Q: A lone tryptophan sits among the loop residues of the binding site on our target, the CotH protein from Janthinobacterium.

The target sequence is MRVNGKVAMQNGLRSPWVDVPYEPTLYHFLGPFDVYDREHTVGVELGTWNMNDPVQRAALIRRDITSQYKELSYRHRHALVAVLAQALQDPDYDFQAILEHDPESTYALPALWDDMDDPRAFFADIYRLAQQDWRDDLARAAAEERAGR

The starting design, a 70-residue minibinder, is SRERDRRLLKEIFKAAAALRGEDPDASYAAYQDGEPNPELPVSLPSLAQHFSSEELEEILRQVREAVARR

In silico complex, binder last:
């Protein structure tokens, strides 16, 4: 494993876009916020959001994560959320490391995202909003997982 | 390298657009302009920094083979 936050999970799924194993990580929640090659459009717009404000943070999560990821199958979204649930259950998990700039990294996050007041709260909000907005789909995946064992 | 991996990610984005029957260059330009959620943005699906260069090359190969089979 080359970066923090990558967890190899045996979920039996293939990537929805290419024929490789689906191995979700917490970085998958940050994909919409990668500003590489779009700094002067998306980067400028994202820079107007205050991610330390819980109301603005929730609105952005809904706009760019939970309303967008519905093109992933409900099984893929369930596996992705499970990785987040596991990280949140670990009181020592380093959510700051997920947001930090890594010189070996191929993505760029908006300005000041590496300086959030409470990185764990940001990811907890993603989890809470995904549980709300994907409720039926996540319940279906969980029921199917139990039945197929 | 970081720069090589970025080129691979861009090529993967374009090949995926071609797989969907879209113009690869127009799709990437729309992404740069901040168009609402293309079905396969560069940083989805797990194409971000957590793939090694070798994994990115394999993903690109598979997407290009799928395009050729269309």
């Amino acid at each position: 494993m080359r970066v923090n936050g990558k967890v190899a999970m045996q979920n039996g799924l293939r990537s929805p876009w290419v024929d490789v194993p689906y191995e979700p990580t917490l970085y998958h929640f940050l994909g919409p916020f990668d500003v590489y090659d779009r700094e002067h459009t998306v980067g400028v717009e994202l820079g107007t959001w205050n991610m330390n404000d819980p109301v603005q943070r929730a609105a952005l999560i809904r706009r760019d994560i939970t309303s967008q990821y519905k093109e992933l199958s409900y099984r893929h979204r369930h596996a992705l959320v499970a990785v987040l649930a596991q990280a949140l259950q670990d009181p020592d998990y380093d959510f700051q490391a997920i947001l930090e700039h890594d010189p070996e990294s191929t993505y760029a996050l908006p300005a000041l995202w590496d300086d959030m007041d409470d990185p764990r709260a940001f990811f907890a909000d993603i989890y809470r909003l995904a549980q709300q907005d994907w409720r039926d789909d996540l319940a279906r995946a969980a029921a199917e997982e139990r039945a197929g064992r | 390298s970081r720069e090589r991996d970025r080129r691979l990610l861009k090529e993967i984005f374009k090949a995926a657009a071609a797989l969907r029957g879209e113009d690869p260059d127009a799709s990437y330009a729309a992404y740069q302009d901040g168009e609402p959620n293309p079905e396969l943005p560069v940083s989805l699906p797990s194409l971000a920094q957590h793939f090694s260069s070798e994994e990115l090359e394999e993903i690109l190969r598979q997407v290009r083979e799928a395009v050729a089979r269309r």

How is each trial judged?

A: Against the reference, meaning the best design so far. Every gain, loss or tie is a computed estimate rather than a measurement, and so is every structure.

Q: Binder Tyr31, in helix 2, rests on target Arg38, while binder His50, in helix 3, contacts target Lys6 and Tyr27. Any predicted binding penalty from Tyr31Arg + His50Phe?

A: Yes, a large one, and no reliable bound arrangement emerges. The new arginine may repel target Arg38, but either replacement could be responsible.

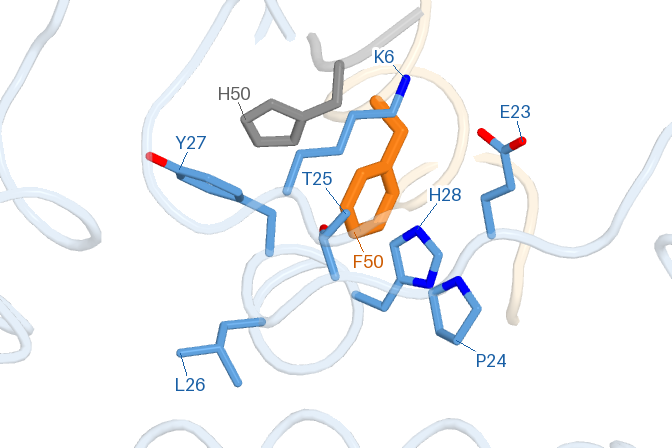
His50Phe laid onto the earlier pose, with the old side chain gray, the new one orange, and target residues including Lys6, Glu23 and Tyr27 blue. Throughout, dashed lines are the polar contacts of just the one model drawn; the discussion ignores those that don't recur across predictions.

Q: Binder Ser46, in helix 3, touches target His28, and the binder's loop residue Phe51 has no steady partner. Tell me whether Ser46His + Phe51Tyr gains or loses predicted affinity.

A: It gains, and becomes the reference. His46 hydrogen-bonds to target Thr25 and His28 and lies against Tyr27, while the Tyr51 backbone bonds to target Arg2. Histidine's longer polar reach plausibly helps, though neither replacement is tested alone.

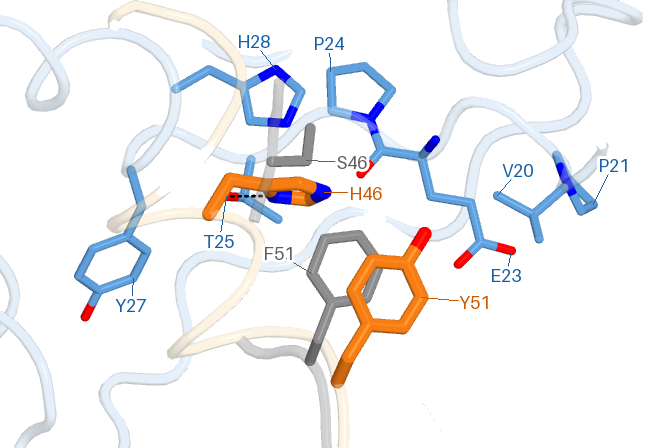
Ser46His + Phe51Tyr near target Val20, Thr25, Tyr27 and His28.

Q: Binder Leu40, in helix 3, lies against target Gly31 and Pro32; binder Ala66, in helix 4, makes no lasting contact. Is the interaction likely to be reinforced by Leu40Gly + Ala66Arg?

A: No, likely left as is, so the reference stands. The Gly40 backbone bonds to target His28, and Arg66 to the backbone of target Pro16 and Trp17. These bonds may offset the lost leucine packing.

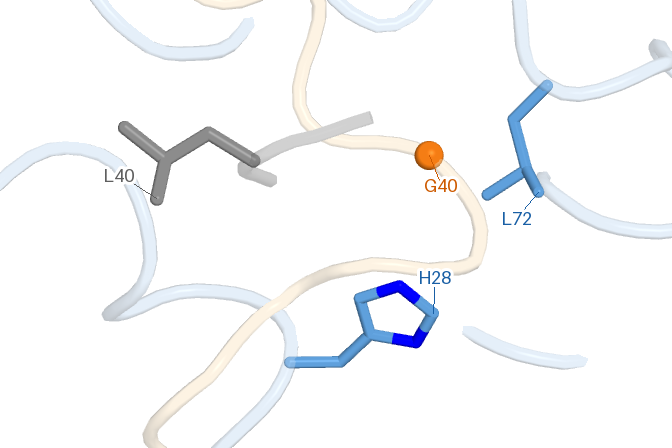
Leu40Gly near target His28 and Leu72, with the old binder laid onto the new pose.

Q: Binder Arg6, in helix 1, contacts target Tyr36 and Thr106; binder Gln32, in helix 2, hydrogen-bonds to target Asp37 and Thr41. Is modelled binding diminished with Arg6Leu + Gln32Asp?

A: Yes, greatly, and the binder cannot be placed with confidence. Removing a positive charge and adding a negative one probably suits the area around target Asp34 and Asp37 poorly.

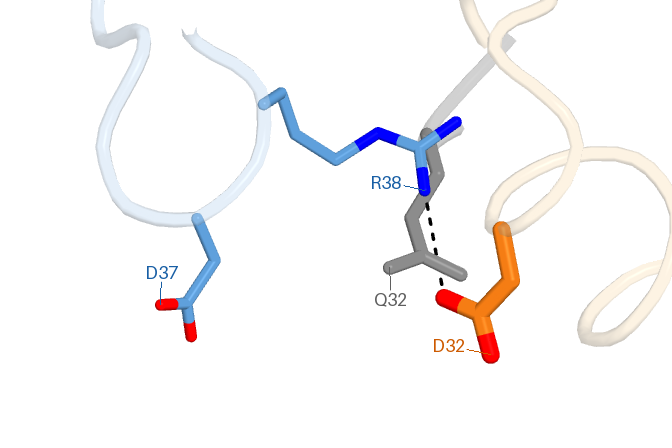
Gln32Asp beside target Asp37 and Arg38.

Q: Binder Tyr31 leans on target Arg38, and the binder's loop residue Gly34 grazes target Val42. Is predicted binding better after Tyr31Trp + Gly34Trp, or not?

A: Not. It's far worse, with no convincing fit. Two bulky rings may crowd this area, or the loop may need glycine's flexibility.

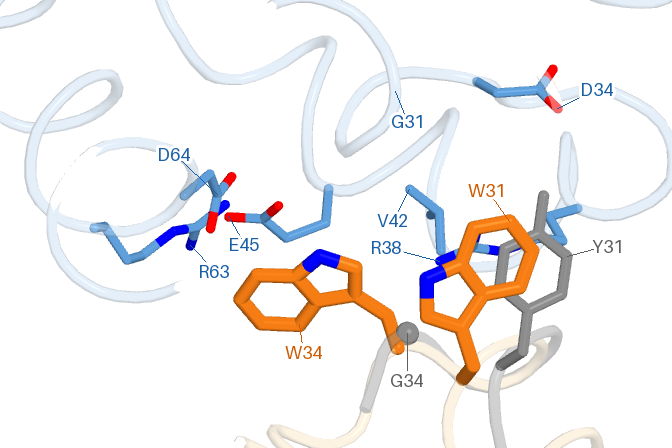
Tyr31Trp + Gly34Trp near target Asp34, Arg38 and Val42.

Q: Binder Gln32 bonds to target Asp37 and Thr41, and binder His46 to target Thr25 and His28. Any computed binding penalty from Gln32Tyr + His46Asn?

A: Yes, a heavy one. The binder shifts, with Tyr32 against target Asp37 and His40, and Asn46 merely touching target His28. Losing the original hydrogen bonds at both positions is a likely cause.

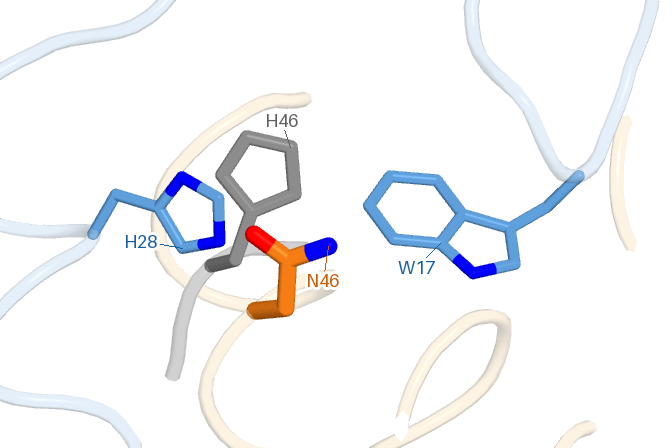
His46Asn near target Trp17 and His28, with the old binder laid onto the new pose.

Q: Binder Gln62, in helix 4, hydrogen-bonds to the backbone of target Asp19. Tell me whether Gln62Tyr is expected to gain or lose affinity.

A: It loses affinity. Tyr62 rests on Asp19 without that bond, and binder His50 loses its bond to target Glu23. Ring packing apparently fails to repay the polar contacts.

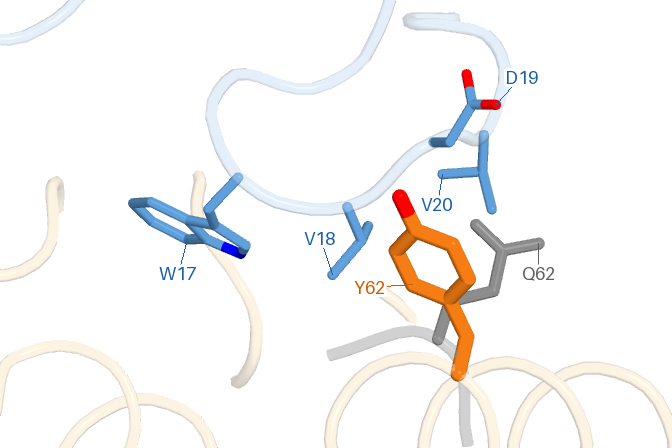
Gln62Tyr beside target Val18, Asp19 and Val20.

Q: In binder helix 2, Tyr28 hydrogen-bonds to target Asp37, and Asp33 brushes target Thr41. Is the interaction likely to be reinforced by Tyr28Trp + Asp33Ala?

A: Yes, likely reinforced, and both are carried forward. Trp28 has no steady target contact and Ala33 only skims the surface, so their own contacts don't explain it. The effect may be indirect: binder Arg6 gains a bond to the target's Tyr36 backbone, and binder Tyr31 to target Asp34.

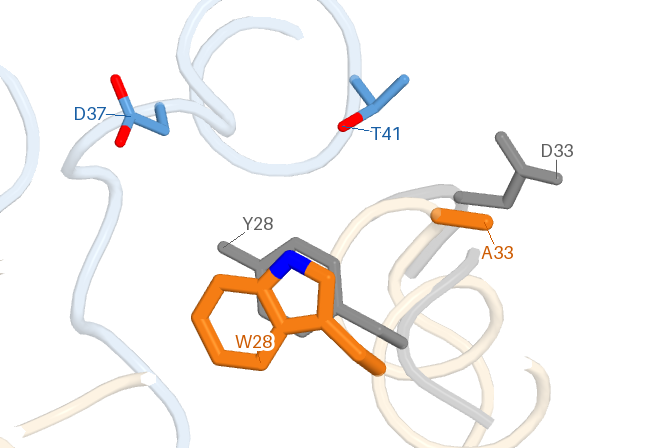
Tyr28Trp + Asp33Ala near target Asp37 and Thr41.

Q: Binder Ala33 now skims target Thr41 and Val42. Is predicted binding diminished in the reversal, Ala33Asp?

A: No, it is undiminished, and the reference keeps alanine. Asp33 again just brushes Thr41. This suggests that Trp28 supplies the preceding gain.

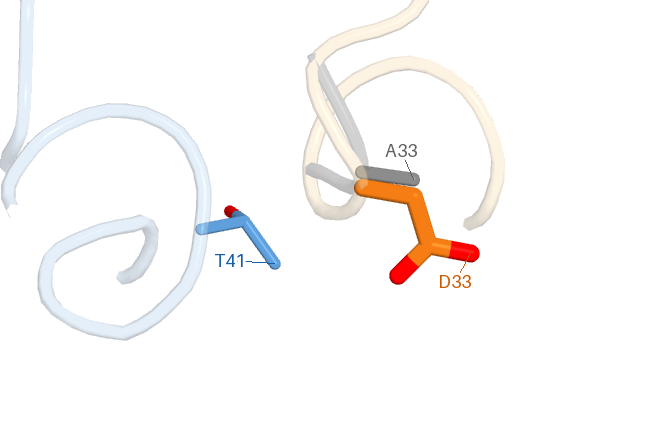
Ala33Asp beside target Thr41.

Q: Binder Asp5, in helix 1, sits against target Thr106. Is computed binding better after Asp5Asn, or not?

A: Not better; about unchanged, so Asp5 stays. Asparagine keeps the same contact, suggesting that the charge matters little here.

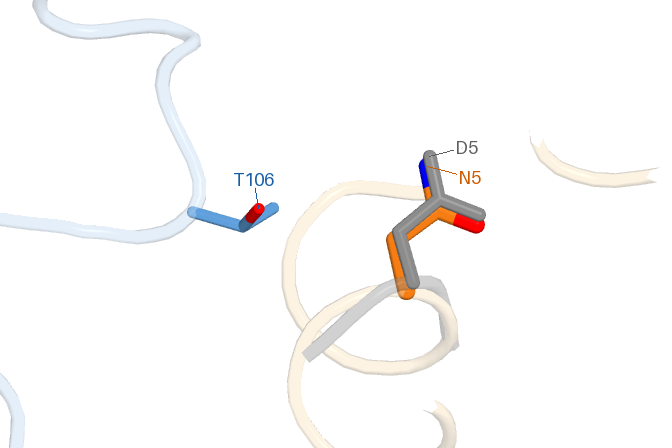
Asp5Asn beside target Thr106.

Q: Binder Tyr31 bonds to target Asp34 and rests on Arg38; binder His50 bonds to target Glu23 and touches Thr25. Any predicted binding penalty from Tyr31Leu + His50Asn?

A: Yes, a large one. Leu31 keeps the Arg38 contact but has no hydroxyl for Asp34. Asn50 bonds to the Glu23 backbone but loses histidine's packing. Either missing ring could contribute.

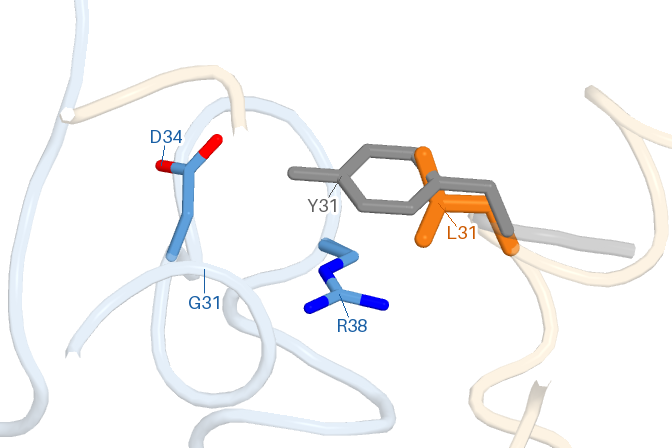
Tyr31Leu near target Gly31, Asp34 and Arg38.

Q: Binder Pro45, in helix 3, nestles among target Leu30, Gly31, Asp34 and Tyr107. Tell me whether Pro45Thr gains or loses modelled affinity.

A: It loses affinity. The binder moves, Thr45 meets target Tyr27 and His28, and binder Tyr31 loses its bond to target Asp34. Proline's compact, rigid ring probably helps seat this helix.

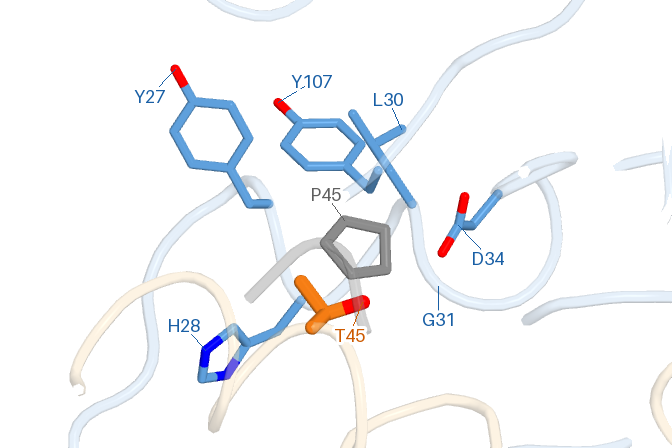
Pro45Thr among target Tyr27, His28, Leu30, Gly31, Asp34 and Tyr107.

Q: Binder Gln49, in helix 3, lies against target Tyr27. Is the interaction likely to be reinforced by Gln49Glu?

A: No, likely left as is, and Gln49 stays. Glu49 keeps that contact and adds a hydrogen bond to target Tyr107, but the cost of partly burying a charge may cancel the benefit.

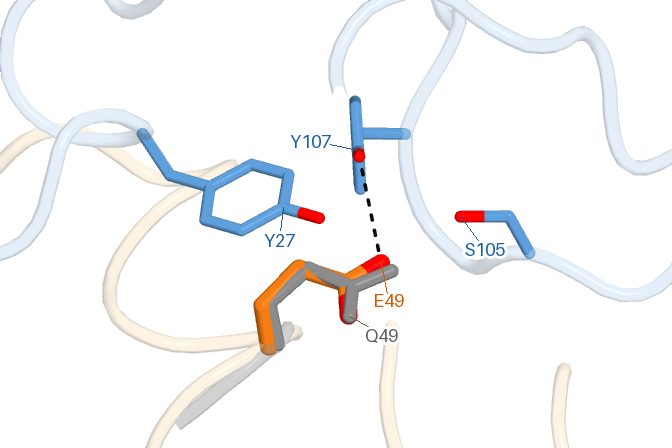
Gln49Glu near target Tyr27, Ser105 and Tyr107.

Q: Binder Gln32 bonds through its backbone to target Thr41, and binder Leu44, in helix 3, grazes target Asp34. Is expected binding diminished with Gln32Arg + Leu44Tyr?

A: Yes, diminished. Arg32 adds a bond to the target's Asp37 backbone, while Tyr44 still only grazes Asp34. Packing lost elsewhere, against target His28 and Tyr107, may outweigh the new bond.

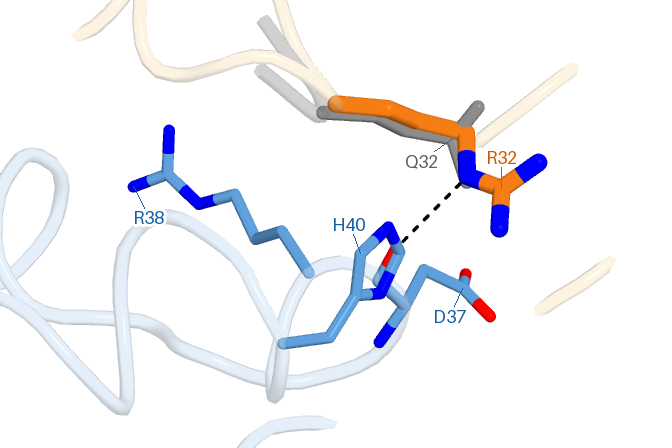
Gln32Arg near target Asp37, Arg38 and His40.

Q: Binder Pro41, in helix 3, hardly reaches target Trp17. Is predicted binding better after Pro41Asp, or not?

A: Better, yes, and this becomes the reference. The binder resettles, with Asp41 against target Gly31, Pro32 and Tyr69. Binder Phe13 now meets target Trp17, and binder Arg2 lies on target Tyr36 and Pro103. The benefit may owe more to the new seating than to the charge.

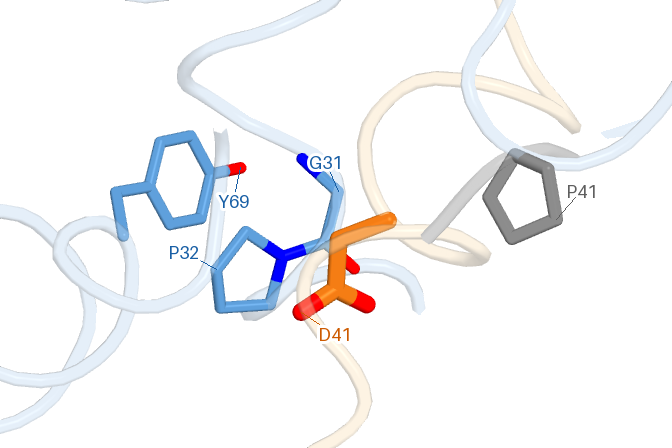
Pro41Asp near target Gly31, Pro32 and Tyr69, with the old binder laid onto the new pose.

Q: In binder helix 3, Leu44 now lacks a steady partner, and Leu47 brushes target Val18 and Val20. Any modelled binding penalty from Leu44Met + Leu47Arg?

A: Yes, a severe one. Both new side chains make only glancing contacts, the pose changes, and binder Phe13 leaves target Trp17. A charge may be unwelcome in leucine's nonpolar spot, though methionine could share the blame.

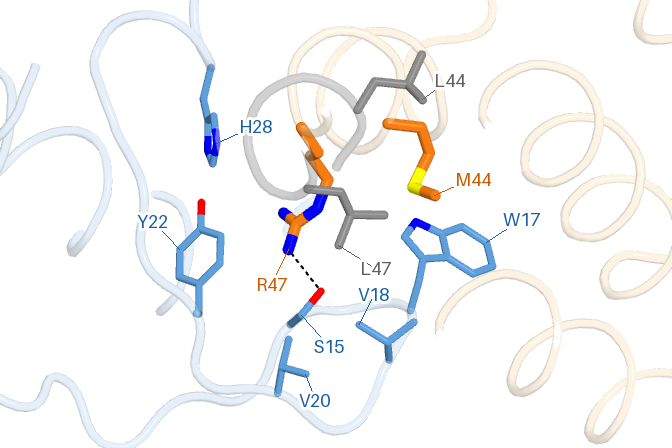
Leu44Met + Leu47Arg near target Ser15, Trp17, Val18, Val20, Tyr22 and His28.

Q: Given binder Leu47's light contact with those valines, tell me whether Leu47Trp gains or loses predicted affinity.

A: It loses affinity. Trp47 does press against both valines, but the binder shifts, pulling its Phe13 off target Trp17 and its Arg2 off target Tyr36. The extra bulk seems to improve local packing at the expense of the wider fit.

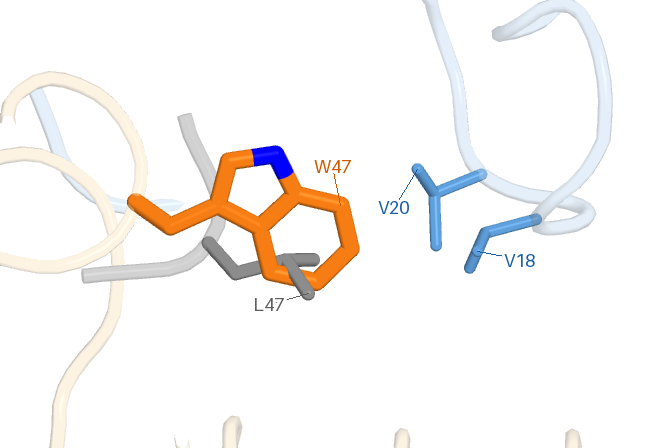
Leu47Trp beside target Val18 and Val20.

Q: Binder His50 rests on target Glu23, and binder Val63, in helix 4, skims target Val18. Is the interaction likely to be reinforced by His50Asn + Val63Leu?

A: No, likely undermined. Leu63 settles on target Trp17 and Val18, but Asn50 scarcely reaches Glu23, and the binder moves, again parting its Phe13 from Trp17. Either replacement might disturb the seating.

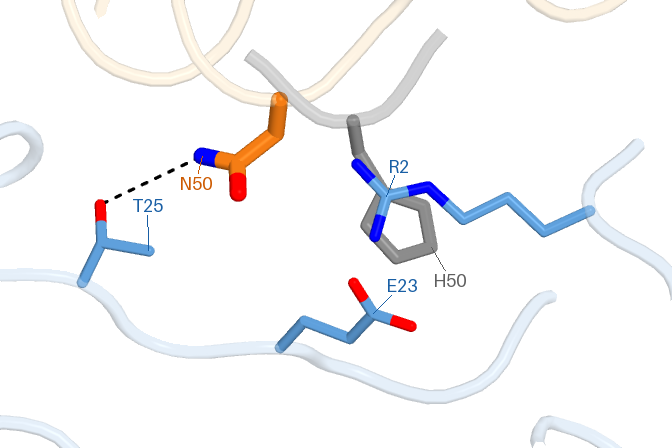
His50Asn near target Arg2, Glu23 and Thr25.

Q: Which design comes out best overall?

A: The one carrying Tyr28Trp + Asp33Ala + Pro41Asp + Ser46His + Phe51Tyr. It is predicted to bind far better than the start, with a confidently modelled interface.

Its sequence is SRERDRRLLKEIFKAAAALRGEDPDASWAAYQAGEPNPELDVSLPHLAQHYSSEELEEILRQVREAVARR

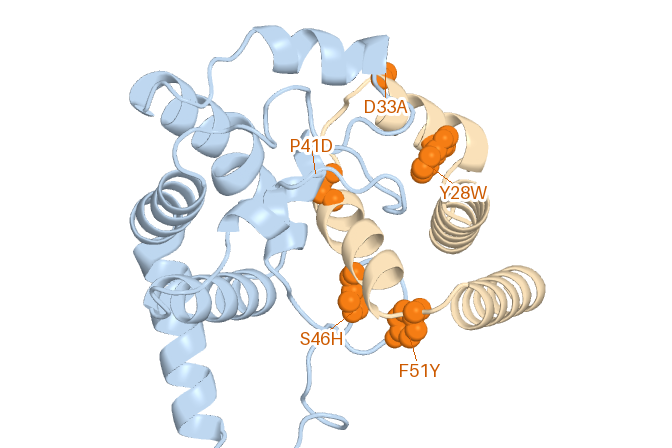
The whole final complex, with the target pale blue, the binder pale orange, and side chains that differ from the start as orange spheres.

Q: So what does this target want from a binder?

A: In binder helix 1, the predictions favor arginines at 2 and 6, which bond to the backbone of the target's Pro103 to Thr106 loop, with Arg6 also pairing with target Asp34. Binder Phe13, Ala16 and Arg20 cover the site's tryptophan, Trp17. In helix 2, they favor tryptophan at 28, apparently indirectly, with Tyr31 on target Arg38 and Gln32 at target Thr41.

Binder helix 3 carries much of the rest. Asp41, Val42 and a rigid Pro45 fit the target surface around Tyr27, His28 and Tyr69, while histidines at 46 and 50 offer polar rings near target Glu23. Binder Tyr51, tried only together with His46, rests on target Val20.

The predictions tolerate the charge changes tried at binder positions 5, 33 and 49. They disfavor threonine at 45, tryptophan at 47 and tyrosine at 62, as well as every pair that replaces Arg6, Tyr31, Gln32, Leu44 or His50, although pairs leave individual blame uncertain. Above all, they favor keeping the whole binder well seated over adding a local contact.